How can a small protein grip a surface where aromatic rings and aliphatic side chains lie among polar groups and loop backbone? It has to cover the greasy parts without leaving buried polar atoms short of partners. That is the problem posed by this site on a ricin B lectin domain-containing protein from Streptomyces.

Target sequence: MRIRTAALATAAAATLGTVLTAAPAQAAPRYNISINIADAFCLDIPNSNPYNGQVVQQWTCNDSNAQKWNVLDSGSHYFKVQSAAWPQFCLNNWSGGGAQGDYIKLYNCDSVDSNFNTVGADFGNYWQFQPMKASANCVNMYGGQTPGAVMRLFPCSDTGPNSRFRLYPIW

Starting minibinder, 84 residues: MKKEDDEAYKLLIKVAAYQFIKNGFENGQDPEEMIEVMRAVAESDDELKREGLKEGLEDYLEEIDPSKKEDIELIKLLIEILEQ

Here is the predicted structure of the unmutated complex.
Amino acid sequence: MRIRTAALATAAAATLGTVLTAAPAQAAPRYNISINIADAFCLDIPNSNPYNGQVVQQWTCNDSNAQKWNVLDSGSHYFKVQSAAWPQFCLNNWSGGGAQGDYIKLYNCDSVDSNFNTVGADFGNYWQFQPMKASANCVNMYGGQTPGAVMRLFPCSDTGPNSRFRLYPIW
Amino acid sequence: MKKEDDEAYKLLIKVAAYQFIKNGFENGQDPEEMIEVMRAVAESDDELKREGLKEGLEDYLEEIDPSKKEDIELIKLLIEILEQ
């Protein structure tokens, strides 16, 4: 009877409900994100040479693996920014503090100092990255928009372009 | 908009929402100010933003001390605003 078929379709439709609830983003980010401030610079691993304690710089945006990043759910209401090509490395609040001028460097993604908050109650198209332990300072293109400038902490209250990041998908 | 953008974008929104409510309560922010922020965001046609905000608030609601009844009711109101 066709009605039963419809019911089965609905049950199979349980759609399988499949609803395949969106797979958690942290499980398998399937894209690279180039983080760009001022439209010209992307977060970059110097010389494509990752290691624990390597500084993170901004550099002219290019297609290199040094500029490919994933955004991961930390599982603790923060997020992590992971090198897509070298996934053992994440952006990290190197000092473990939150002082202005503190460096952002590569380190283990399971470190709590690799956890970041984003600020801004307007929930806009730009993001500021605030280390979990920093109460007032955010990741900043320190010293202005110069290729090779390293990422350090500067007051989140400075809403200029040097602490505003956009996520550019790489498909 | 690409799917992967949507996932990272929604994740960042969800984190921001959880921290917004957590910090608002910890700092004693005026509930009316928190409501006005949510109303302003809810006017957006951006469905992923509303979904991410709701998910972040729901995460906080699942973790809050159940004796904090006024805070719980505020969170529920904020979620209702996002659902309109």

The binder's helix 1 runs from target Y31 and V71 across F79 and W127 toward F123, while helix 3 meets the target loops at H77 and F123. Every structure and every effect on binding here is computed, not measured. Each variant edits the parent, meaning the best binder so far, and is compared with it.

Problem: State how V15->I with F20->Y is predicted to alter the interaction with the target.

Solution: The predicted interaction is enhanced, and this variant becomes the parent. On helix 1, the larger I15 keeps valine's contacts with target H77, Y78 and F79 and also reaches T118. Y20 lies against target F123, as phenylalanine does, and binder D6 gains a hydrogen bond to target Y31. Fuller packing may help, but neither edit can be credited alone.

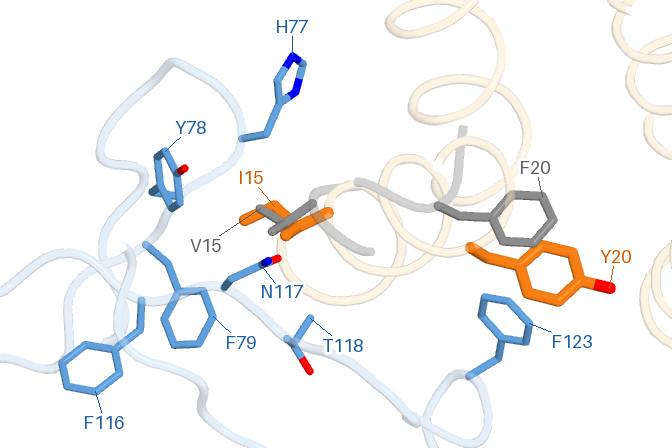
V15->I and F20->Y beside target H77, Y78, F79, T118 and F123, with old side chains gray, new ones orange and target residues blue. Throughout, dashed lines are the polar contacts of just the one model drawn; the text follows the consensus of the predictions, so the two can differ.

Problem: Classify the predicted effect of E7->K with G24->A on binding as increased, decreased or unchanged.

Solution: Essentially unchanged in the model, so the parent stays. Neither helix 1 position makes lasting contact with the target before or after, which may be why a reversed charge and an added methyl matter little.

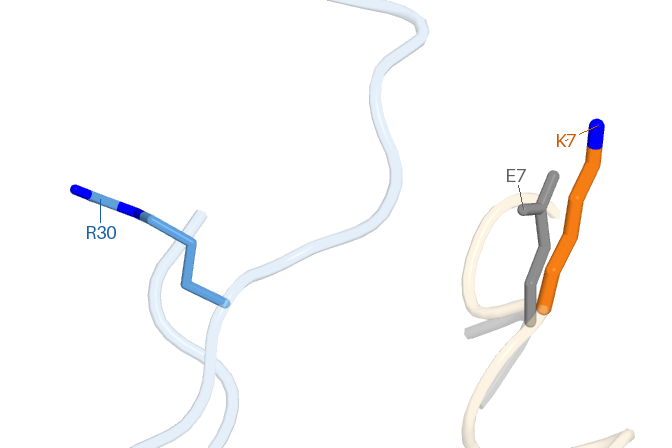
E7->K, shown with target R30.

Problem: Is the variant carrying A8->F and Y9->A expected to enhance binding?

Solution: No, it greatly reduces predicted binding. In helix 1, F8 adds target L167 to alanine's contacts with Y31 and V71, but A9 gives up tyrosine's packing against target G124 and W127. Binder D6 also loses its bond to target Y31. Crowding at position 8, a gap at position 9, or both could be responsible.

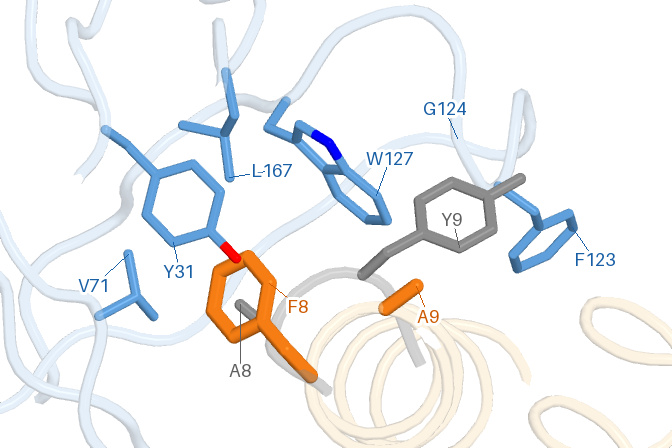
A8->F and Y9->A among target Y31, V71, G124, W127 and L167.

Problem: How do M1->Q and Y18->F alter the modelled interaction?

Solution: They leave it about the same. At the binder's N-terminus, glutamine drops methionine's contact with target W171. On helix 1, F18 still rests against target H77, suggesting that the ring can serve without its hydroxyl.

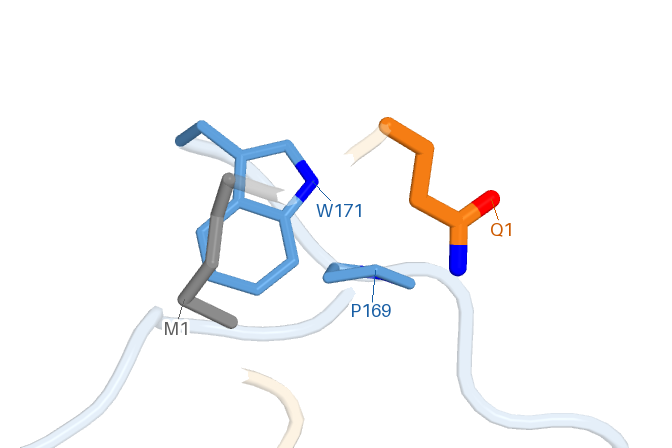
M1->Q near target P169 and W171, with the old binder overlaid on the new pose.

Problem: Is predicted binding increased, decreased or unchanged by A8->G with A16->N?

Solution: Increased, and both edits enter the parent. Where A16 touches only target F123, N16 also reaches T118 and W127 and hydrogen-bonds to the backbone of G120. An amide plausibly suits this mix of rings and loop backbone. G8 trades alanine's packing against target Y31 and V71 for a backbone hydrogen bond to Y31. The share owed to each edit is unknown.

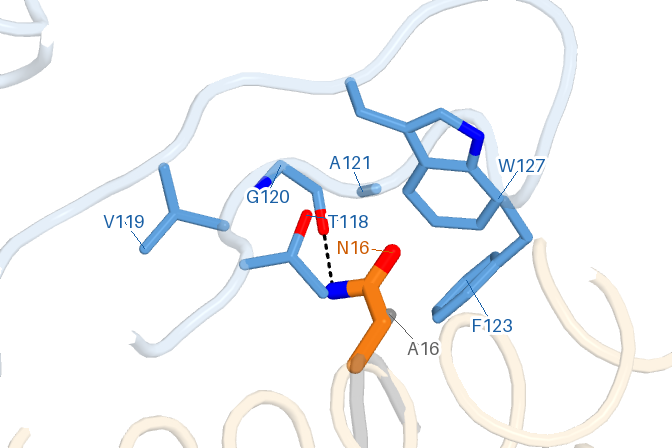
A16->N beside target T118, G120, F123 and W127.

Problem: Does E7->P with G8->A enhance predicted binding?

Solution: No, it is about unaltered, and the parent keeps G8. Early in helix 1, proline moves position 7's contact from target A28 to P29. A8 regains packing against target Y31 and V71 and retains the backbone bond, so that bond does not require glycine.

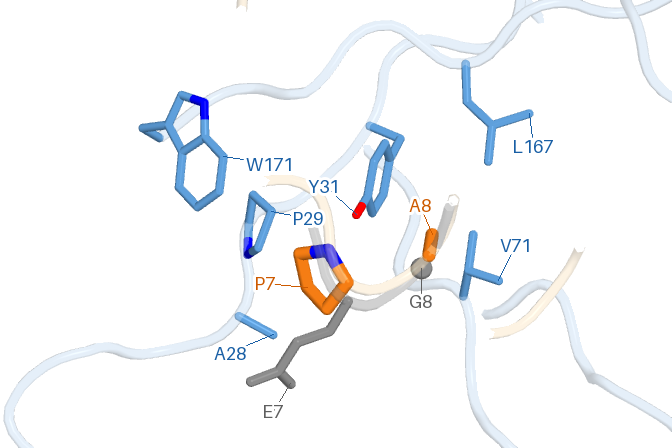
E7->P and G8->A with target A28, P29, Y31 and V71.

Problem: State how D6->L with L11->K changes the computed interaction.

Solution: The computed interaction is sharply diminished. In the binder's opening loop, leucine cannot replace aspartate's hydrogen bond to target Y31, and G8's bond to that residue disappears too. On helix 1, K11 forms a salt bridge with target D73 but loses leucine's contact with L72. The new charge pair apparently fails to offset these losses.

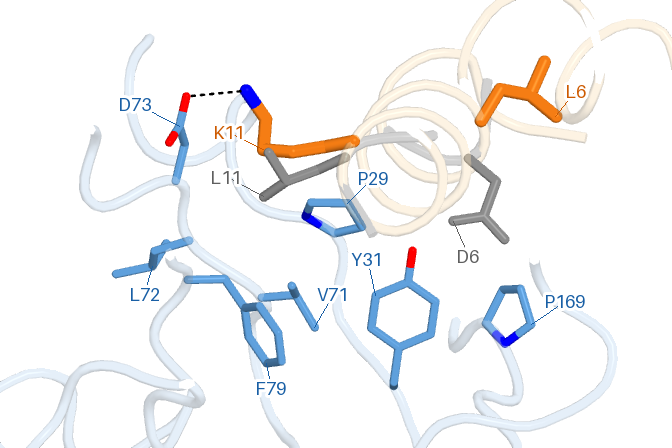
D6->L and L11->K with target Y31, V71, L72 and D73.

Problem: Classify the expected effect of D5->A with E63->H on binding.

Solution: Greatly decreased, by prediction. In the opening loop, A5 replaces aspartate's glancing contacts with packing against target P169 and a backbone bond to Y31, while binder D6 loses Y31. On helix 3, H63 only grazes target H77, to which glutamate hydrogen-bonds, although binder D59 gains such a bond. Either rearrangement could be costly.

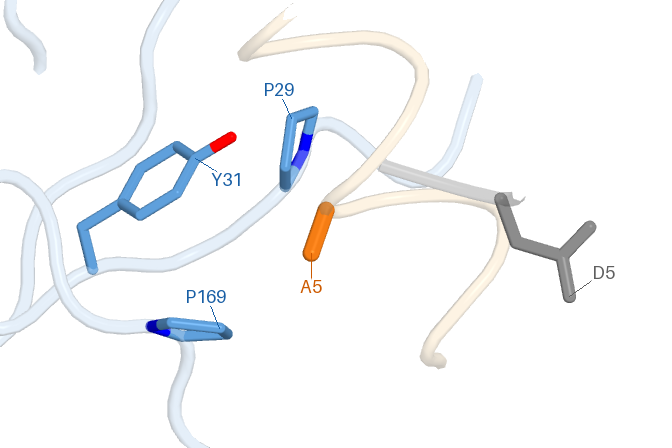
D5->A near target P29, Y31 and P169, with the old binder superimposed on the new pose.

Problem: Is binding predicted to improve with D5->E and I15->V?

Solution: No, it stays about level. E5, like aspartate, only brushes target P29 and W171. V15 loses target T118 but still covers H77, Y78 and F79, and the backbone of binder N16 gains a bond to T118. Either branched side chain seems to fit here.

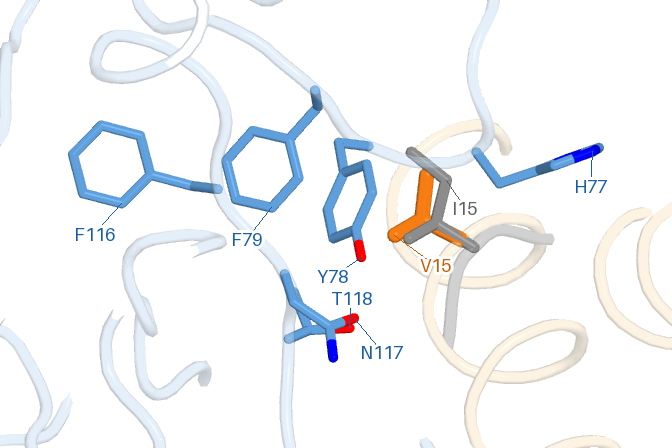
I15->V beside target H77, Y78, F79 and T118.

Problem: What do K2->N and I13->N do to the modelled interaction?

Solution: They leave it roughly unaltered. Loop position 2 skims target W171 either way. On helix 1, N13 gives up most of isoleucine's contact with target F123 and W127. New hydrogen bonds, from binder Y9 to target N125 and from binder N16 to target T118, may compensate.

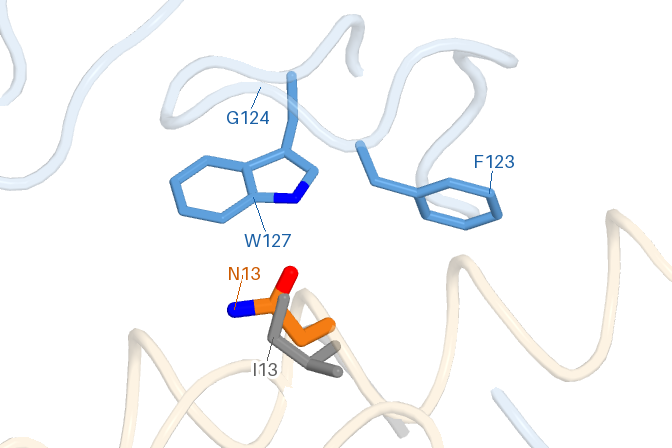
I13->N with target F123, G124 and W127.

Problem: Classify predicted binding after I13->T and N16->M.

Solution: About unchanged. The smaller T13 loses target F123 and scarcely reaches W127. M16 lacks the amide's hydrogen bond but lies along target V119, G120, F123, G124 and W127. Broader nonpolar packing may make up for what is lost.

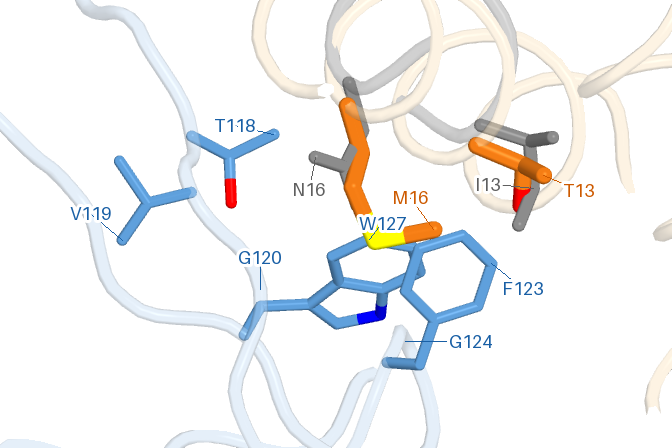
I13->T and N16->M among target V119, G120, F123 and W127.

Problem: Does the variant with D5->Y and L53->D enhance computed binding?

Solution: No, computed binding falls steeply. Y5 gains packing against target P169 and W171 and a backbone bond to Y31, while binder D6 again loses Y31. On helix 3, D53 keeps little of leucine's contact with target F123, and binder I13 loses that ring too. A carboxylate is a poor cover for a phenyl ring, though the loop change may also contribute.

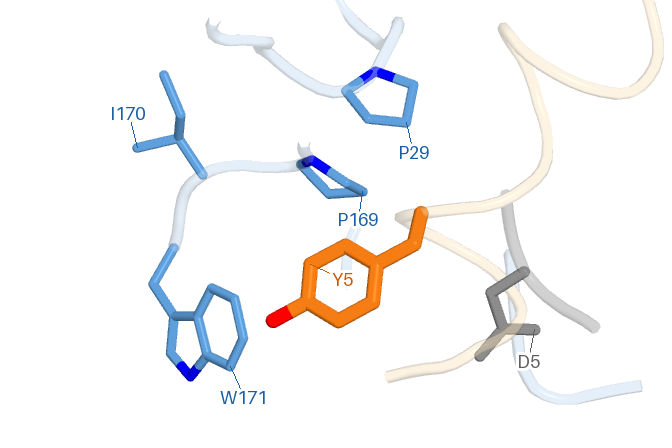
D5->Y near target P29, P169 and W171, with the old binder laid over the new pose.

Problem: State how E7->K with I15->V affects the predicted interaction.

Solution: It is left much the same. K7 has only faint contact with target A28, where glutamate packs. V15 exchanges target T118 for N117 and keeps H77, Y78 and F79, again suggesting that valine is large enough in this parent.

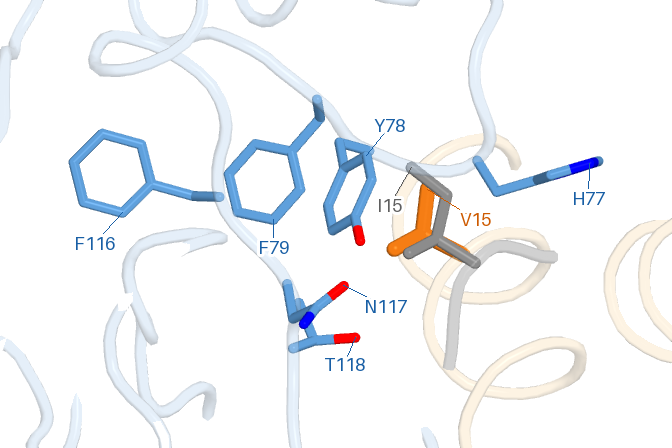
I15->V with target H77, Y78, F79, N117 and T118.

Problem: Do K2->L and G8->V leave expected binding increased, decreased or unchanged?

Solution: Roughly unchanged, although the modelled binder shifts position. L2 settles against target P169, and V8 replaces glycine's backbone bond with packing against target Y31 and V71. Binder D6 loses target Y31, while L12 gains packing and a backbone bond at target T118. The D6 bond thus seems dispensable in this arrangement.

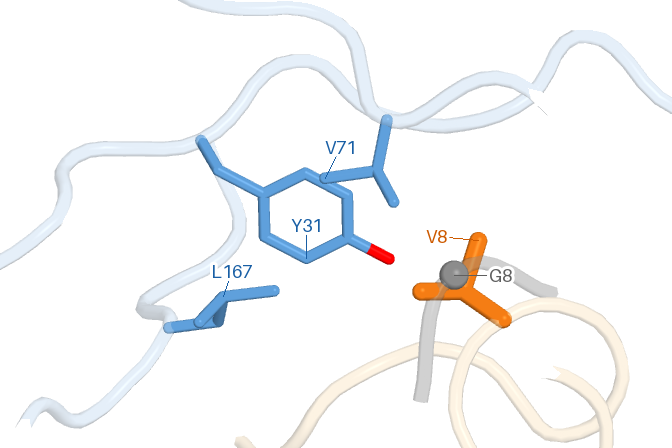
G8->V beside target Y31, V71 and L167.

Problem: Are Y18->T and E63->Q predicted to enhance binding?

Solution: No, predicted binding is far weaker. In the parent, target H77 has the ring of Y18 from helix 1 and a hydrogen bond from E63 on helix 3. Neither T18 nor Q63 holds a contact, and binder D59 loses H77 too. A new bond from binder Q19 to that histidine appears insufficient to replace its aromatic and acidic neighbors.

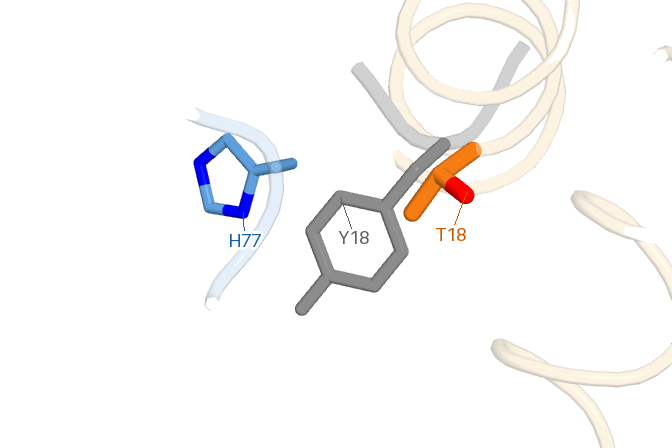
Y18->T with target H77.

Problem: How is the computed interaction altered by D5->R with K49->R?

Solution: It is diminished. R5 only grazes target W171. On helix 3, R49 keeps lysine's packing against target F123 and its bond to that backbone, and adds a bond to N125. The contacts do not explain the decline.

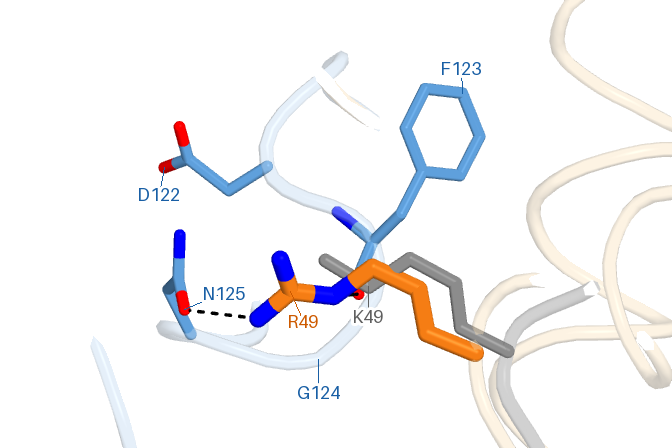
K49->R beside target D122, F123, G124 and N125.

Problem: Classify the predicted effect of Y9->M with I13->L on binding.

Solution: Essentially unchanged. M9 loses tyrosine's contact with target G124 but still covers W127, and its backbone bonds to target Y31. L13 meets target F123 and W127 as isoleucine does. These rings seem to accept several nonpolar shapes from helix 1.

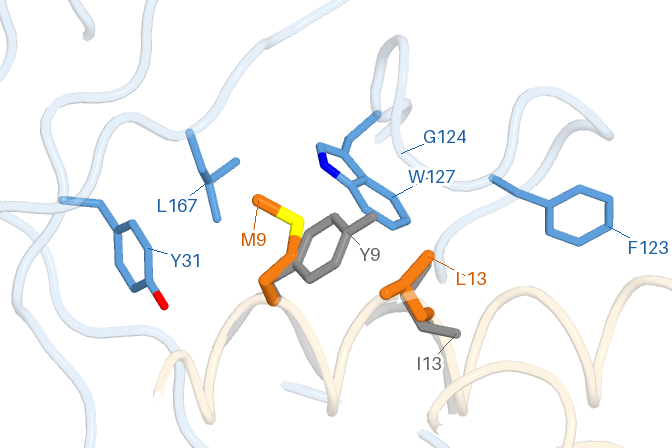
Y9->M and I13->L with target Y31, F123, G124 and W127.

Problem: Does I13->T with Y20->K enhance modelled binding?

Solution: No, it reduces modelled binding. T13 again loses target F123. Where Y20 lies against target A121 and F123, K20 merely brushes G120 and A121, and V37 on binder helix 2 loses F123 as well. Uncovering that ring is a plausible cause. T13 is tolerated alongside M16, which points toward K20 without isolating it.

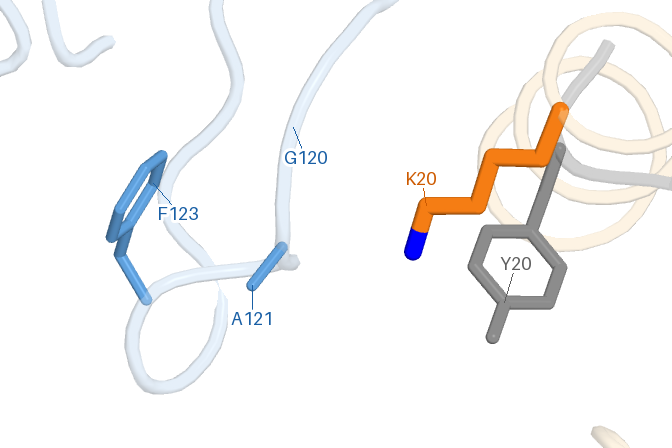
Y20->K near target G120, A121 and F123.

The best design overall carries V15->I, F20->Y, A8->G and A16->N. It is predicted to bind better than the starting design, and its interface is modelled with confidence.

Final sequence: MKKEDDEGYKLLIKINAYQYIKNGFENGQDPEEMIEVMRAVAESDDELKREGLKEGLEDYLEEIDPSKKEDIELIKLLIEILEQ

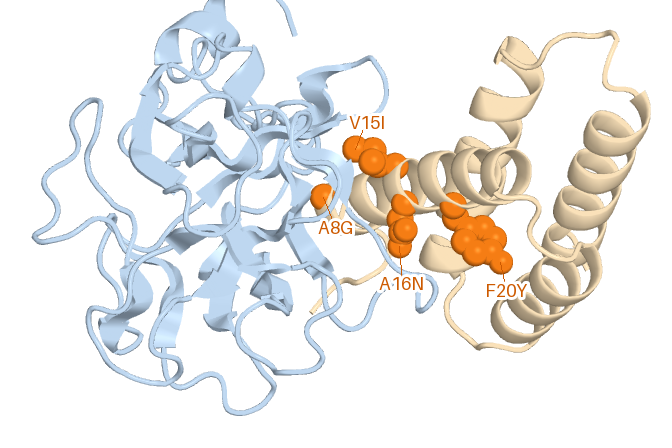
The final complex, with the target pale blue, the binder pale orange and side chains that differ from the start as orange spheres.

The predictions favor a largely nonpolar face on helix 1, although paired edits make each positional preference an inference. Binder L12, never edited, covers target V71, F79, W127 and L167. Around it, the models accept tyrosine or methionine at position 9 against target W127, and isoleucine or valine at 15 against target H77, Y78 and F79. Position 8 takes glycine, alanine or valine. Position 16 suits a side chain that reaches the target loop around G120, either asparagine with its hydrogen bond or methionine with its packing. Positions 2, 7 and 13 are more forgiving.

The predictions also favor keeping three target rings supplied with partners. Target F123 is best covered by an aromatic residue at binder position 20, along with L53 and K49. Target H77 suits an aromatic residue at binder position 18 and glutamate at 63. Target Y31 takes hydrogen bonds from binder D6 and the backbone at position 8.

The changes to avoid, on these predictions, are a bulky ring at 8 combined with a shortened side chain at 9, charged replacements at 20 or 53, and removal of the partners of target H77. Leucine at 6 with lysine at 11 is also disfavored, as is arginine at both 5 and 49, so a new salt bridge or hydrogen bond is no assurance of better predicted binding.